# Tuning a minibinder against a bacterial enoyl-CoA hydratase/carnithine racemase

The target is a bacterial enoyl-CoA hydratase/carnithine racemase, or possibly one domain of it. The site spans helices, strands and loops, and mixes many acidic side chains with basic and hydrophobic ones.

Target sequence: MSSSFGADAYSLKTIRVEVAKGVAWAIFENPPINLVDEAMKKDLVQFLDQVADDDAVRVIVFESADPDFFLAHLDVTGGASTPSNPPFSVAIAQRLARLPKVSIAKIAGRARGAGSEIALACDMRFASLERAILGQPEVAVGLFPGGGGIQRLPRLIGRGRSLEVILGADDFPASVAERYGWVNRALPDAELDLFVDQLACRIASFPAEALATAKKLVDKISLPDDAVLAAENRLFWQAMANPEARRRLQRMLEDGLQTRGRVEKNLGWAIAGSGGDR

The binder has 92 residues and meets the site mainly through its first two helices.

Starting binder: DDDDDDDDDDDDDYALRRHRRYVERRFDDYQERRRRGDVDDEDDRLIVEFLYRYLLFADRRGTLDPDQIDRYRRVLEGSPSFREYRRRYRRR

Here is the predicted structure of the unmutated complex.
């Protein structure tokens, strides 16, 4: 049995939701590695639908039931590997960013690609110093971040560090992510859960209208435009249609991509061309 | 009896109860993986640090549960990583 938290308030398949004290804890549970697959995308849309109208919730905390993965990345197979309308970057990520609720990503595992982009769309990010690994690996297979990473990272960490992250396609430990401003704080693993829960409950004790207004005012000067996000997502799917990208992805799948194993646990190292596995 | 807990539902108390549940889940997951042989040296080192820091934190706050302490100590004291951790970080 994988559930160790209260009642599942929203009845989703890949996200378990506990609501208490004005907080919705949204716990990713999509074995084997919390891929952003078709089921997860559907549940994220349904979660956003339900939470937007839930007056009992002022704060959302995203976390994972998996000890190794927050959200692994986009599922590059099946339906999840085709364009959606409206695009993921608008329908999920920007919608989350604009919610009149406060959102917190509690990252205690790997958050890469689309998984990193969902975390970037949250209002704030806190990471386990020992367990969190962040990355945007897309260029290694002939792609690039299509879910908002290109727009959100430079706003947080500046052009130079963003290009290091995106073009280098490496894994980053939480300490470096904190130094860059990618996450708000990297905390010892033993302290992360309590810190985030106390912060979430504190924020949730404040008037909802004041929280929503303050966030909306900050958003006016900091969020990217929907049209730009949609255009970049279109370019991503154009790149995904390229046979070279498909061949690189197929090779990665044959090497163990999307399974629980060494490739997924060490993706930055695994995708390093001349230094990587054969 | 737990009647007093039902009347005192402040935010800090709730967060501490959730924290205890996280620790218990983390411990149970480690135990299950260890039983199956799915634990490497890094996993063992991380759980030892996690549990040890939790025990120090809970002791400082006066929230230690004797049954939890007993369970955790038995597992920690049987771990090669626990003895190595204490030697490396507590030796003077």
């Amino acid at each position: 049995m994988s559930s160790s938290f209260g009642a599942d308030a929203y009845s989703l398949k890949t996200i378990r939701v506990e609501v208490a004290k004005g907080v919705a804890w949204a716990i990713f549970e999509n074995p084997p590695i919390n891929l952003v697959d078709e089921a997860m995308k559907k549940d994220l849309v349904q979660f956003l639908d339900q939470v937007a109208d839930d007056d009992a919730v002022r704060v959302i905390v995203f976390e994972s039931a998996d000890p190794d993965f927050f959200l692994a990345h986009l599922d590059v197979t099946g339906g999840a590997s085709t364009p959606s309308n409206p695009p993921f970057s608008v329908a999920i990520a920007q919608r989350l960013a604009r919610l009149p609720k406060v959102s917190i990503a509690k990252i205690a595992g790997r958050a890469r690609g689309a998984g990193s982009e969902i975390a970037l769309a949250c209002d704030m990010r806190f990471a386990s110093l020992e367990r969190a690994i962040l990355g945007q690996p897309e260029v290694a297979v002939g792609l690039f971040p299509g879910g908002g990473g290109i727009q959100r990272l430079p706003r947080l960490i500046g052009r130079g560090r963003s290009l290091e992250v995106i073009l280098g396609a490496d894994d980053f430990p939480a300490s470096v992510a904190e130094r860059y401003g990618w996450v708000n704080r990297a905390l010892p693993d033993a302290e992360l859960d309590l810190f985030v829960d106390q912060l979430a409950c504190r924020i949730a004790s404040f008037p909802a209208e004041a929280l929503a207004t303050a966030k909306k005012l900050v958003d006016k000067i900091s969020l990217p435009d929907d049209a730009v996000l949609a255009a970049e997502n279109r370019l991503f799917w154009q790149a995904m249609a390229n046979p070279e990208a498909r061949r690189r992805l197929q090779r990665m799948l044959e090497d163990g991509l999307q399974t629980r194993g060494r490739v997924e646990k060490n993706l930055g190292w695994a995708i390093a061309g001349s230094g990587g596995d054969r | 009896d737990d009647d007093d807990d039902d009347d005192d539902d402040d935010d800090d108390d709730y967060a501490l109860r959730r924290h205890r549940r996280y620790v218990e889940r983390r411990f149970d997951d480690y135990q299950e993986r260890r039983r199956r042989g799915d634990v490497d040296d890094e996993d063992d080192r991380l759980i030892v640090e996690f549990l040890y820091r939790y025990l120090l934190f809970a002791d400082r706050r006066g929230t230690l549960d004797p049954d939890q302490i007993d369970r955790y100590r038995r597992v920690l004291e049987g771990s090669p990583s626990f003895r190595e951790y204490r030697r490396r970080y507590r030796r003077r």

All structures and binding effects described here are computed, and none is measured in a laboratory. Each variant is compared with the reference, the best design up to that point. Changes are always in the binder.

## 1. Position 18

What effect does changing arginine 18 to alanine have on binding?

Prediction: Strongly unfavourable; binding is expected to suffer greatly.

In the first helix, the binder's Arg18 forms salt bridges with target Glu18, Glu63 and Asp197 and rests against target Trp25. Alanine has neither the charge nor the reach for this acidic cluster, which may explain why the variant cannot be placed reliably on the target.

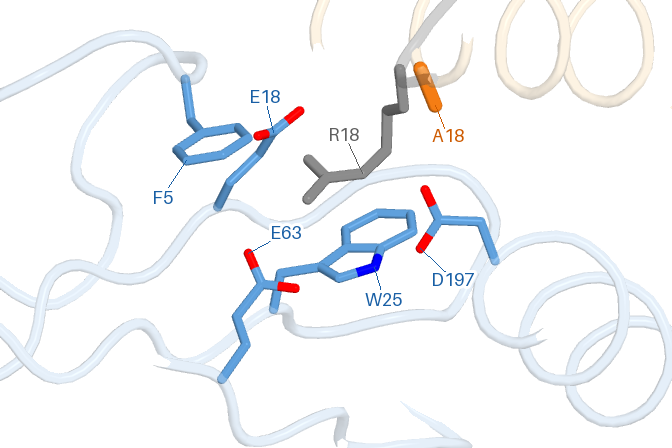
Arginine 18 to alanine, with the old side chain in gray, the new one in orange, and target Phe5, Glu18, Trp25, Glu63 and Asp197 in blue. In every panel, a dashed line is a polar contact in that particular model; a bond that most other predictions lack is treated as absent in the text.

## 2. Positions 18 and 46

If built, would a variant changing arginine 18 to glutamine and leucine 46 to alanine beat the reference?

Prediction: Probably not; it is expected to fall far short.

Neutral glutamine cannot reproduce the arginine's salt bridges, and alanine shortens a second-helix side chain that lies against target Glu130. No dependable binding arrangement emerges, and the two effects cannot be separated.

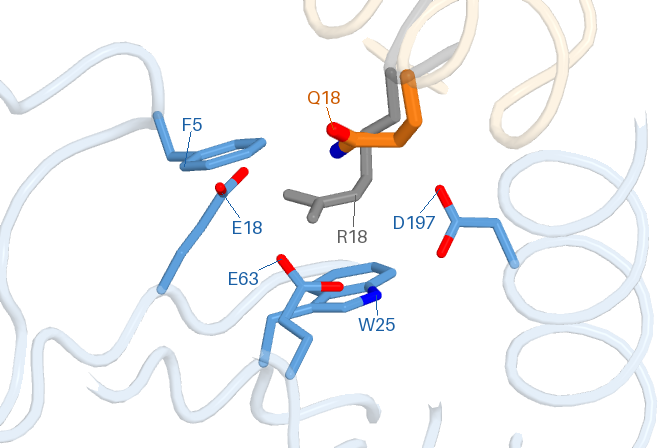
Arginine 18 to glutamine, shown with target Glu18, Trp25, Glu63 and Asp197.

## 3. Positions 11 and 14

Is changing aspartate 11 to serine and tyrosine 14 to methionine harmful or helpful?

Prediction: Very harmful, apparently, to modelled binding.

Early in the first helix, binder Asp11 pairs with target Lys21 and touches target Cys201, while binder Tyr14 covers target Ala20, Lys21 and Trp25. The variant's placement is uncertain. Losing the charge, the ring or both could be responsible.

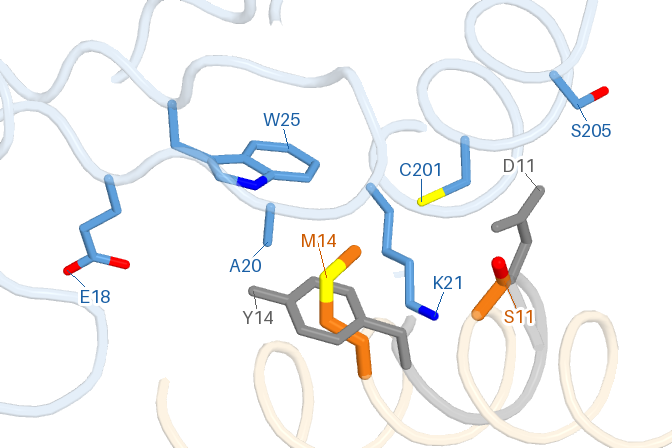
Aspartate 11 to serine and tyrosine 14 to methionine, with target Ala20, Lys21, Trp25 and Cys201.

## 4. Position 18

How does arginine 18 to lysine look for binding?

Prediction: Poor; computed binding deteriorates.

Lysine keeps the positive charge, and the setback is smaller than with alanine, yet no convincing complex forms. Charge alone seems insufficient: arginine's broad, flat guanidinium group may be better at bridging the target's carboxylates.

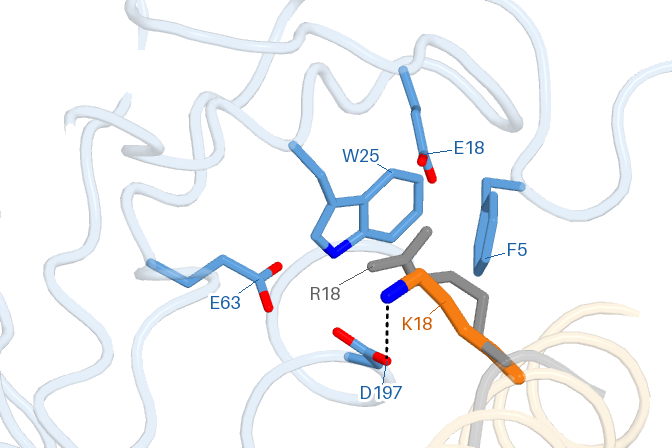
Arginine 18 to lysine, with target Glu18, Trp25, Glu63 and Asp197.

## 5. Positions 46 and 53

How does a variant changing leucine 46 to tyrosine and arginine 53 to tryptophan compare with the reference?

Prediction: It probably underperforms by a wide margin.

On the binder's second helix, Leu46 meets target Glu130, and Arg53 lies against target Ala190 while pairing with target Glu191. The variant has no reliable placement. The rings may crowd this surface, or the missing salt bridge may matter.

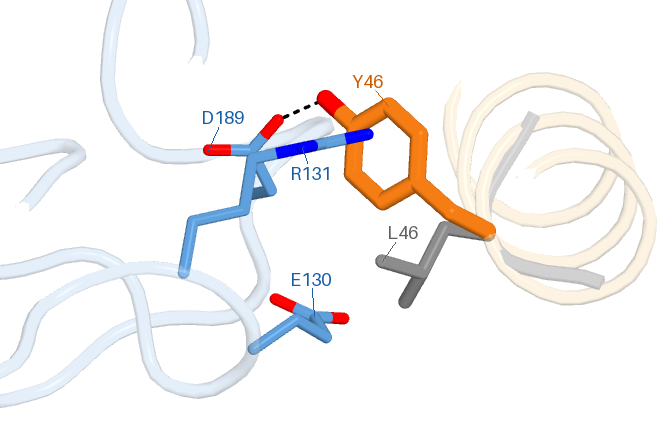
Leucine 46 to tyrosine, with target Glu130, Arg131 and Asp189.

## 6. Positions 10 and 24

What is the effect of changing aspartate 10 to threonine and glutamate 24 to asparagine?

Prediction: Favourable; modelled binding improves.

In the binder's opening loop, Asp10 only grazes target Lys21, and threonine makes no lasting contact. Position 24, in the first helix, has none before or after. Elsewhere, binder Arg33 gains a salt bridge with target Asp68. Contacts at the changed positions do not explain the gain, though shedding negative charge may ease repulsion from an acidic site. Both changes enter the reference.

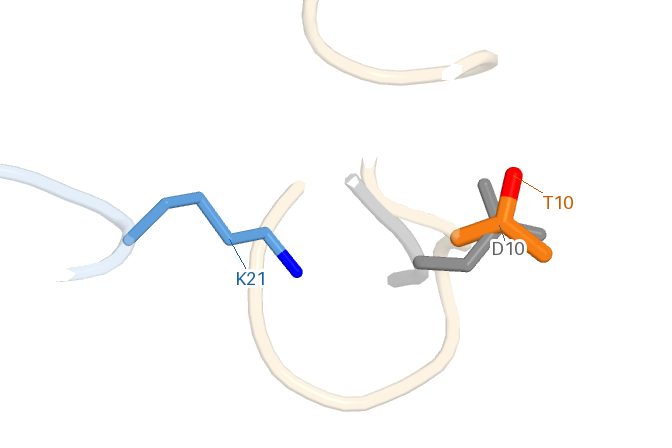
Aspartate 10 to threonine, with target Lys21.

## 7. Positions 18 and 29

Would a variant changing arginine 18 to isoleucine and aspartate 29 to leucine outbind the reference?

Prediction: Probably not; its predicted binding is far weaker.

Isoleucine cannot keep the arginine's salt bridges to target Glu18 and Asp197, and the complex becomes uncertain. Binder Asp29, further along the first helix, merely brushes target Ala65. Earlier results make position 18 the likelier cause, leaving leucine's effect unknown.

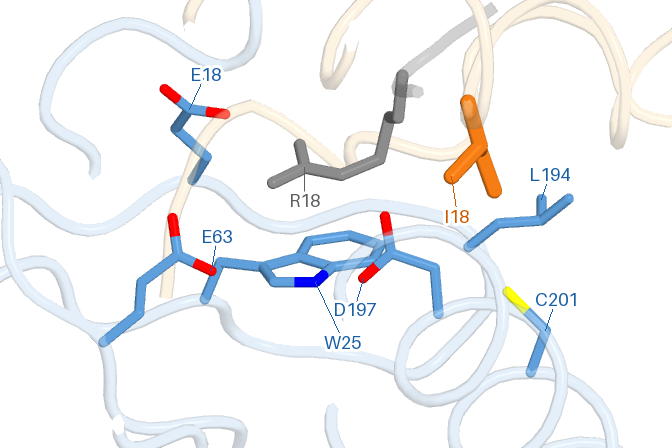
Arginine 18 to isoleucine, with target Glu18, Trp25, Glu63 and Asp197.

## 8. Position 29

Is aspartate 29 to glutamate harmful or helpful?

Prediction: Harmful, it seems, to computed binding.

Either acid only skims target Ala65, so the local contact offers no explanation. Elsewhere, binder Tyr22 loses its hydrogen bond to target Lys106 and binder Leu46 leaves target Glu130, suggesting an indirect disturbance.

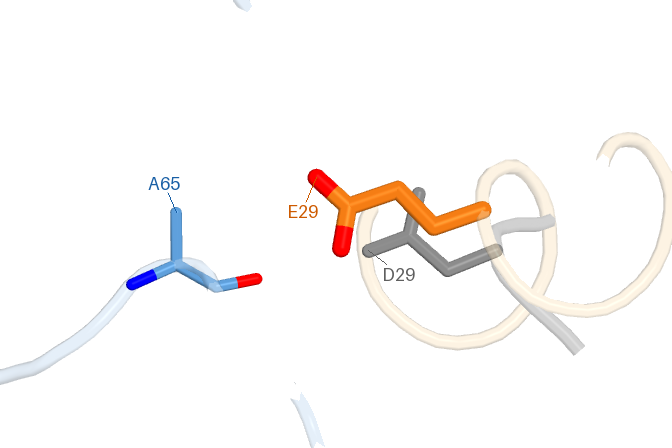
Aspartate 29 to glutamate, with target Ala65.

## 9. Positions 18 and 43

How does changing both arginine 18 and aspartate 43 to phenylalanine look?

Prediction: Very poor; modelled binding deteriorates sharply.

Binder Asp43, on the second helix, sits near the similarly charged target Asp68, so replacing it could relieve repulsion. Any such benefit is hidden, as the variant finds no trustworthy fit. An uncharged ring at position 18 presumably cannot satisfy the acids that arginine engages.

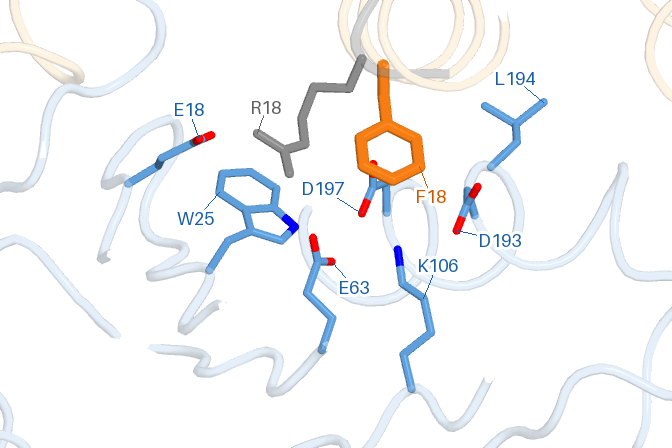
Arginine 18 to phenylalanine, with target Glu18, Trp25, Glu63 and Asp197.

## 10. Position 22

How does the tyrosine 22 to arginine variant measure up to the reference?

Prediction: It probably underperforms.

Binder Tyr22, in the first helix, hydrogen-bonds to target Glu63 and Lys106. Arginine makes salt bridges with target Glu63 and Asp193 but brings positive charge close to that lysine, and binder Arg33 loses its pairing with target Asp68. A neutral, polar ring seems to suit this patch of mixed charges better.

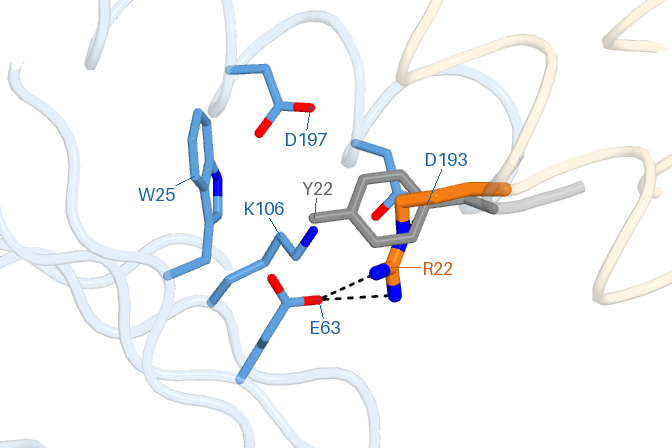
Tyrosine 22 to arginine, with target Glu63, Lys106 and Asp193.

## 11. Position 57

What does phenylalanine 57 to tyrosine do to binding?

Prediction: The effect is unfavourable; binding is expected to suffer.

From the second helix, binder Phe57 rests on target Glu191 and Leu194. Tyrosine retains only the leucine contact, and binder Tyr22 loses its hydrogen bond to target Lys106. The added hydroxyl may fit poorly where a plain ring sits comfortably.

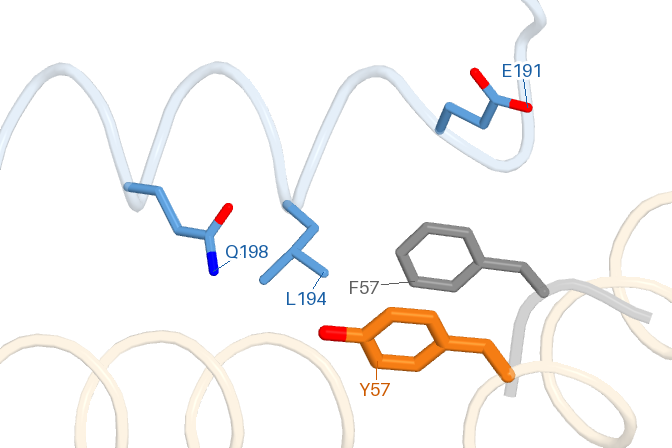
Phenylalanine 57 to tyrosine, with target Glu191, Leu194 and Gln198.

## 12. Positions 2 and 14

If made, would a variant changing aspartate 2 to valine and tyrosine 14 to isoleucine beat the reference?

Prediction: Probably not; it is expected to trail far behind.

Binder Asp2, in the opening loop, has no persistent target contact, whereas binder Tyr14 spreads over target Ala20, Lys21 and Trp25. As with the variant carrying methionine at 14, the placement becomes unreliable. This points to the ring, although neither variant isolates it.

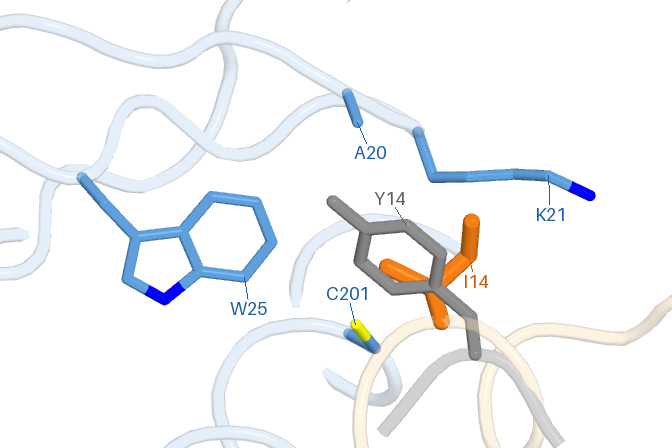
Tyrosine 14 to isoleucine, with target Ala20, Lys21, Trp25 and Cys201.

## 13. Positions 13 and 29

Is changing aspartate 13 to glutamine and aspartate 29 to phenylalanine harmful or helpful?

Prediction: Helpful, apparently, to modelled binding.

Where binder Asp29 hardly reaches target Ala65, phenylalanine settles against target Asp66 and Pro67. Proline is often a good partner for an aromatic ring. Binder His19 also gains a hydrogen bond to target Asp193, though binder Tyr22 loses contact with target Glu63.

Position 13, in the first helix, makes no sustained contact either way. The new ring is therefore a plausible cause, but reduced negative charge at either position could contribute. Both changes are carried forward.

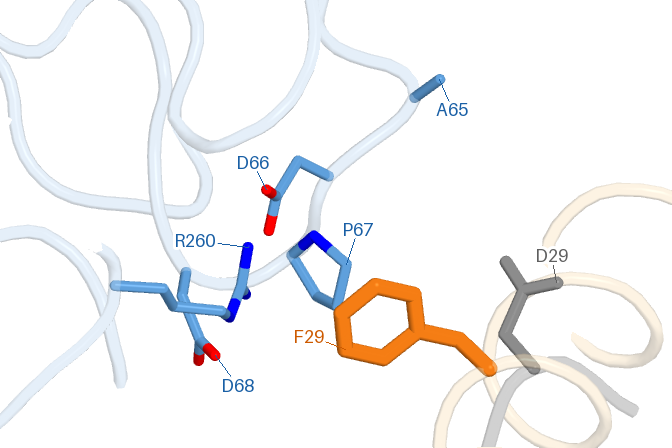
Aspartate 29 to phenylalanine, with target Ala65, Asp66, Pro67, Asp68 and Arg260.

## 14. Positions 19 and 57

How does histidine 19 to glutamine, together with phenylalanine 57 to tyrosine, look for binding?

Prediction: Poor; computed binding declines.

In the first helix, glutamine keeps histidine's hydrogen bond to the backbone of target Ala190 but loses its contacts with target Asp193. Either ring at 57 touches target Leu194. Because that tyrosine is unfavourable alone in variant 11, glutamine need not be to blame.

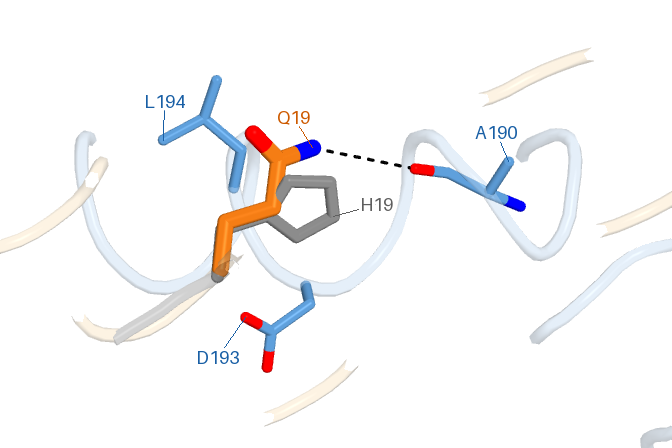
Histidine 19 to glutamine, with target Ala190, Asp193 and Leu194.

## 15. Positions 19 and 59

How does a variant changing histidine 19 to serine and aspartate 59 to glutamate compare with the reference?

Prediction: It probably comes out about level.

Serine gives up the hydrogen bonds to target Ala190 and Asp193 but still touches target Asp193 and Leu194. Position 59, on the second helix, has no regular partner with either acid. Binder Tyr22 gains contact with target Glu63 and a hydrogen bond to the backbone of target Ser64, which may compensate. Neither change is kept.

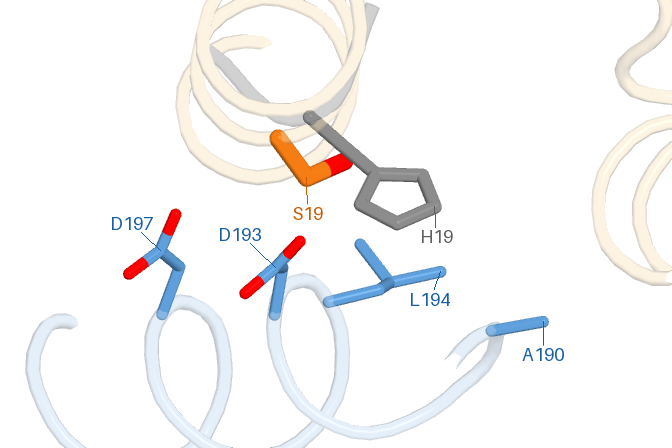
Histidine 19 to serine, with target Ala190, Asp193, Leu194 and Asp197.

## 16. Positions 16 and 26

What is the effect of changing leucine 16 to methionine and arginine 26 to alanine?

Prediction: Highly unfavourable; modelled binding drops steeply.

Both positions lie in the first helix. Methionine scarcely reaches target Leu194, against which leucine sits. Alanine gives up arginine's salt bridge with target Asp189 and its contact with target Pro67, and the binder shifts on the target. These losses seem to outweigh any relief from removing a positive charge near target Arg131, but each change's share is unknown.

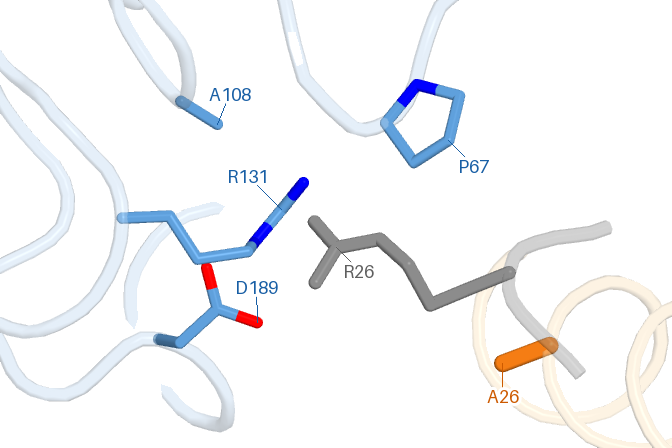
Arginine 26 to alanine, with target Pro67, Ala108, Arg131 and Asp189.

## 17. Position 9

If built, would the aspartate 9 to leucine variant beat the reference?

Prediction: Most likely, yes; it is expected to bind better.

This loop position keeps its backbone hydrogen bond to target Lys21, and leucine adds no contact that explains the gain. Further away, binder Arg33 regains its salt bridge with target Asp68, while also nearing the positive target Lys265. Reduced negative charge may again help. The change is kept.

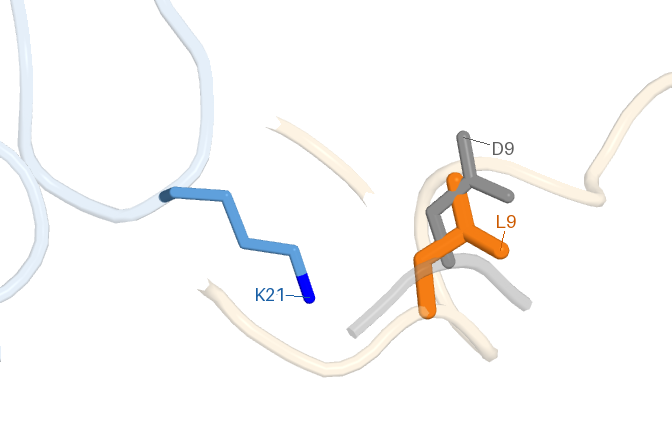
Aspartate 9 to leucine, with target Lys21.

## The resulting design

Variant 17 is the best overall, with far better predicted binding than the start and a confidently modelled interface. It carries aspartate 9 to leucine, aspartate 10 to threonine, aspartate 13 to glutamine, glutamate 24 to asparagine and aspartate 29 to phenylalanine.

Final binder: DDDDDDDDLTDDQYALRRHRRYVNRRFDFYQERRRRGDVDDEDDRLIVEFLYRYLLFADRRGTLDPDQIDRYRRVLEGSPSFREYRRRYRRR

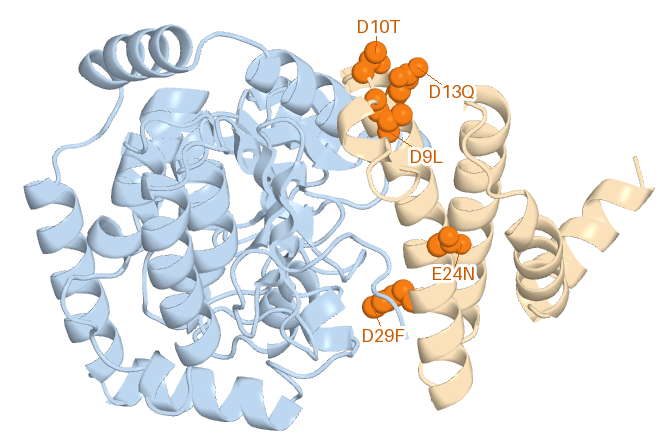
The whole final complex, with the target in pale blue, the binder in pale orange and the side chains that differ from the start as orange spheres.

## What this target wants from a binder

The predictions most clearly favour arginine at binder position 18, facing target Glu18, Trp25 and Asp197; even lysine falls short. They also prefer tyrosine to arginine at 22, beside target Glu63 and Lys106, and phenylalanine to tyrosine at 57, against target Leu194.

Less directly, paired changes support an aromatic ring at 14 over target Trp25, another at 29 against target Pro67, leucine at 16, and arginine at 26 near target Asp189. Position 19 appears to tolerate serine.

Every retained change replaces an acidic side chain that makes little contact, so the predictions favour trimming idle negative charge. They argue against lengthening the acid at 29, placing bulky rings at 46 and 53 together, and removing the arginines that pair with the target's acids.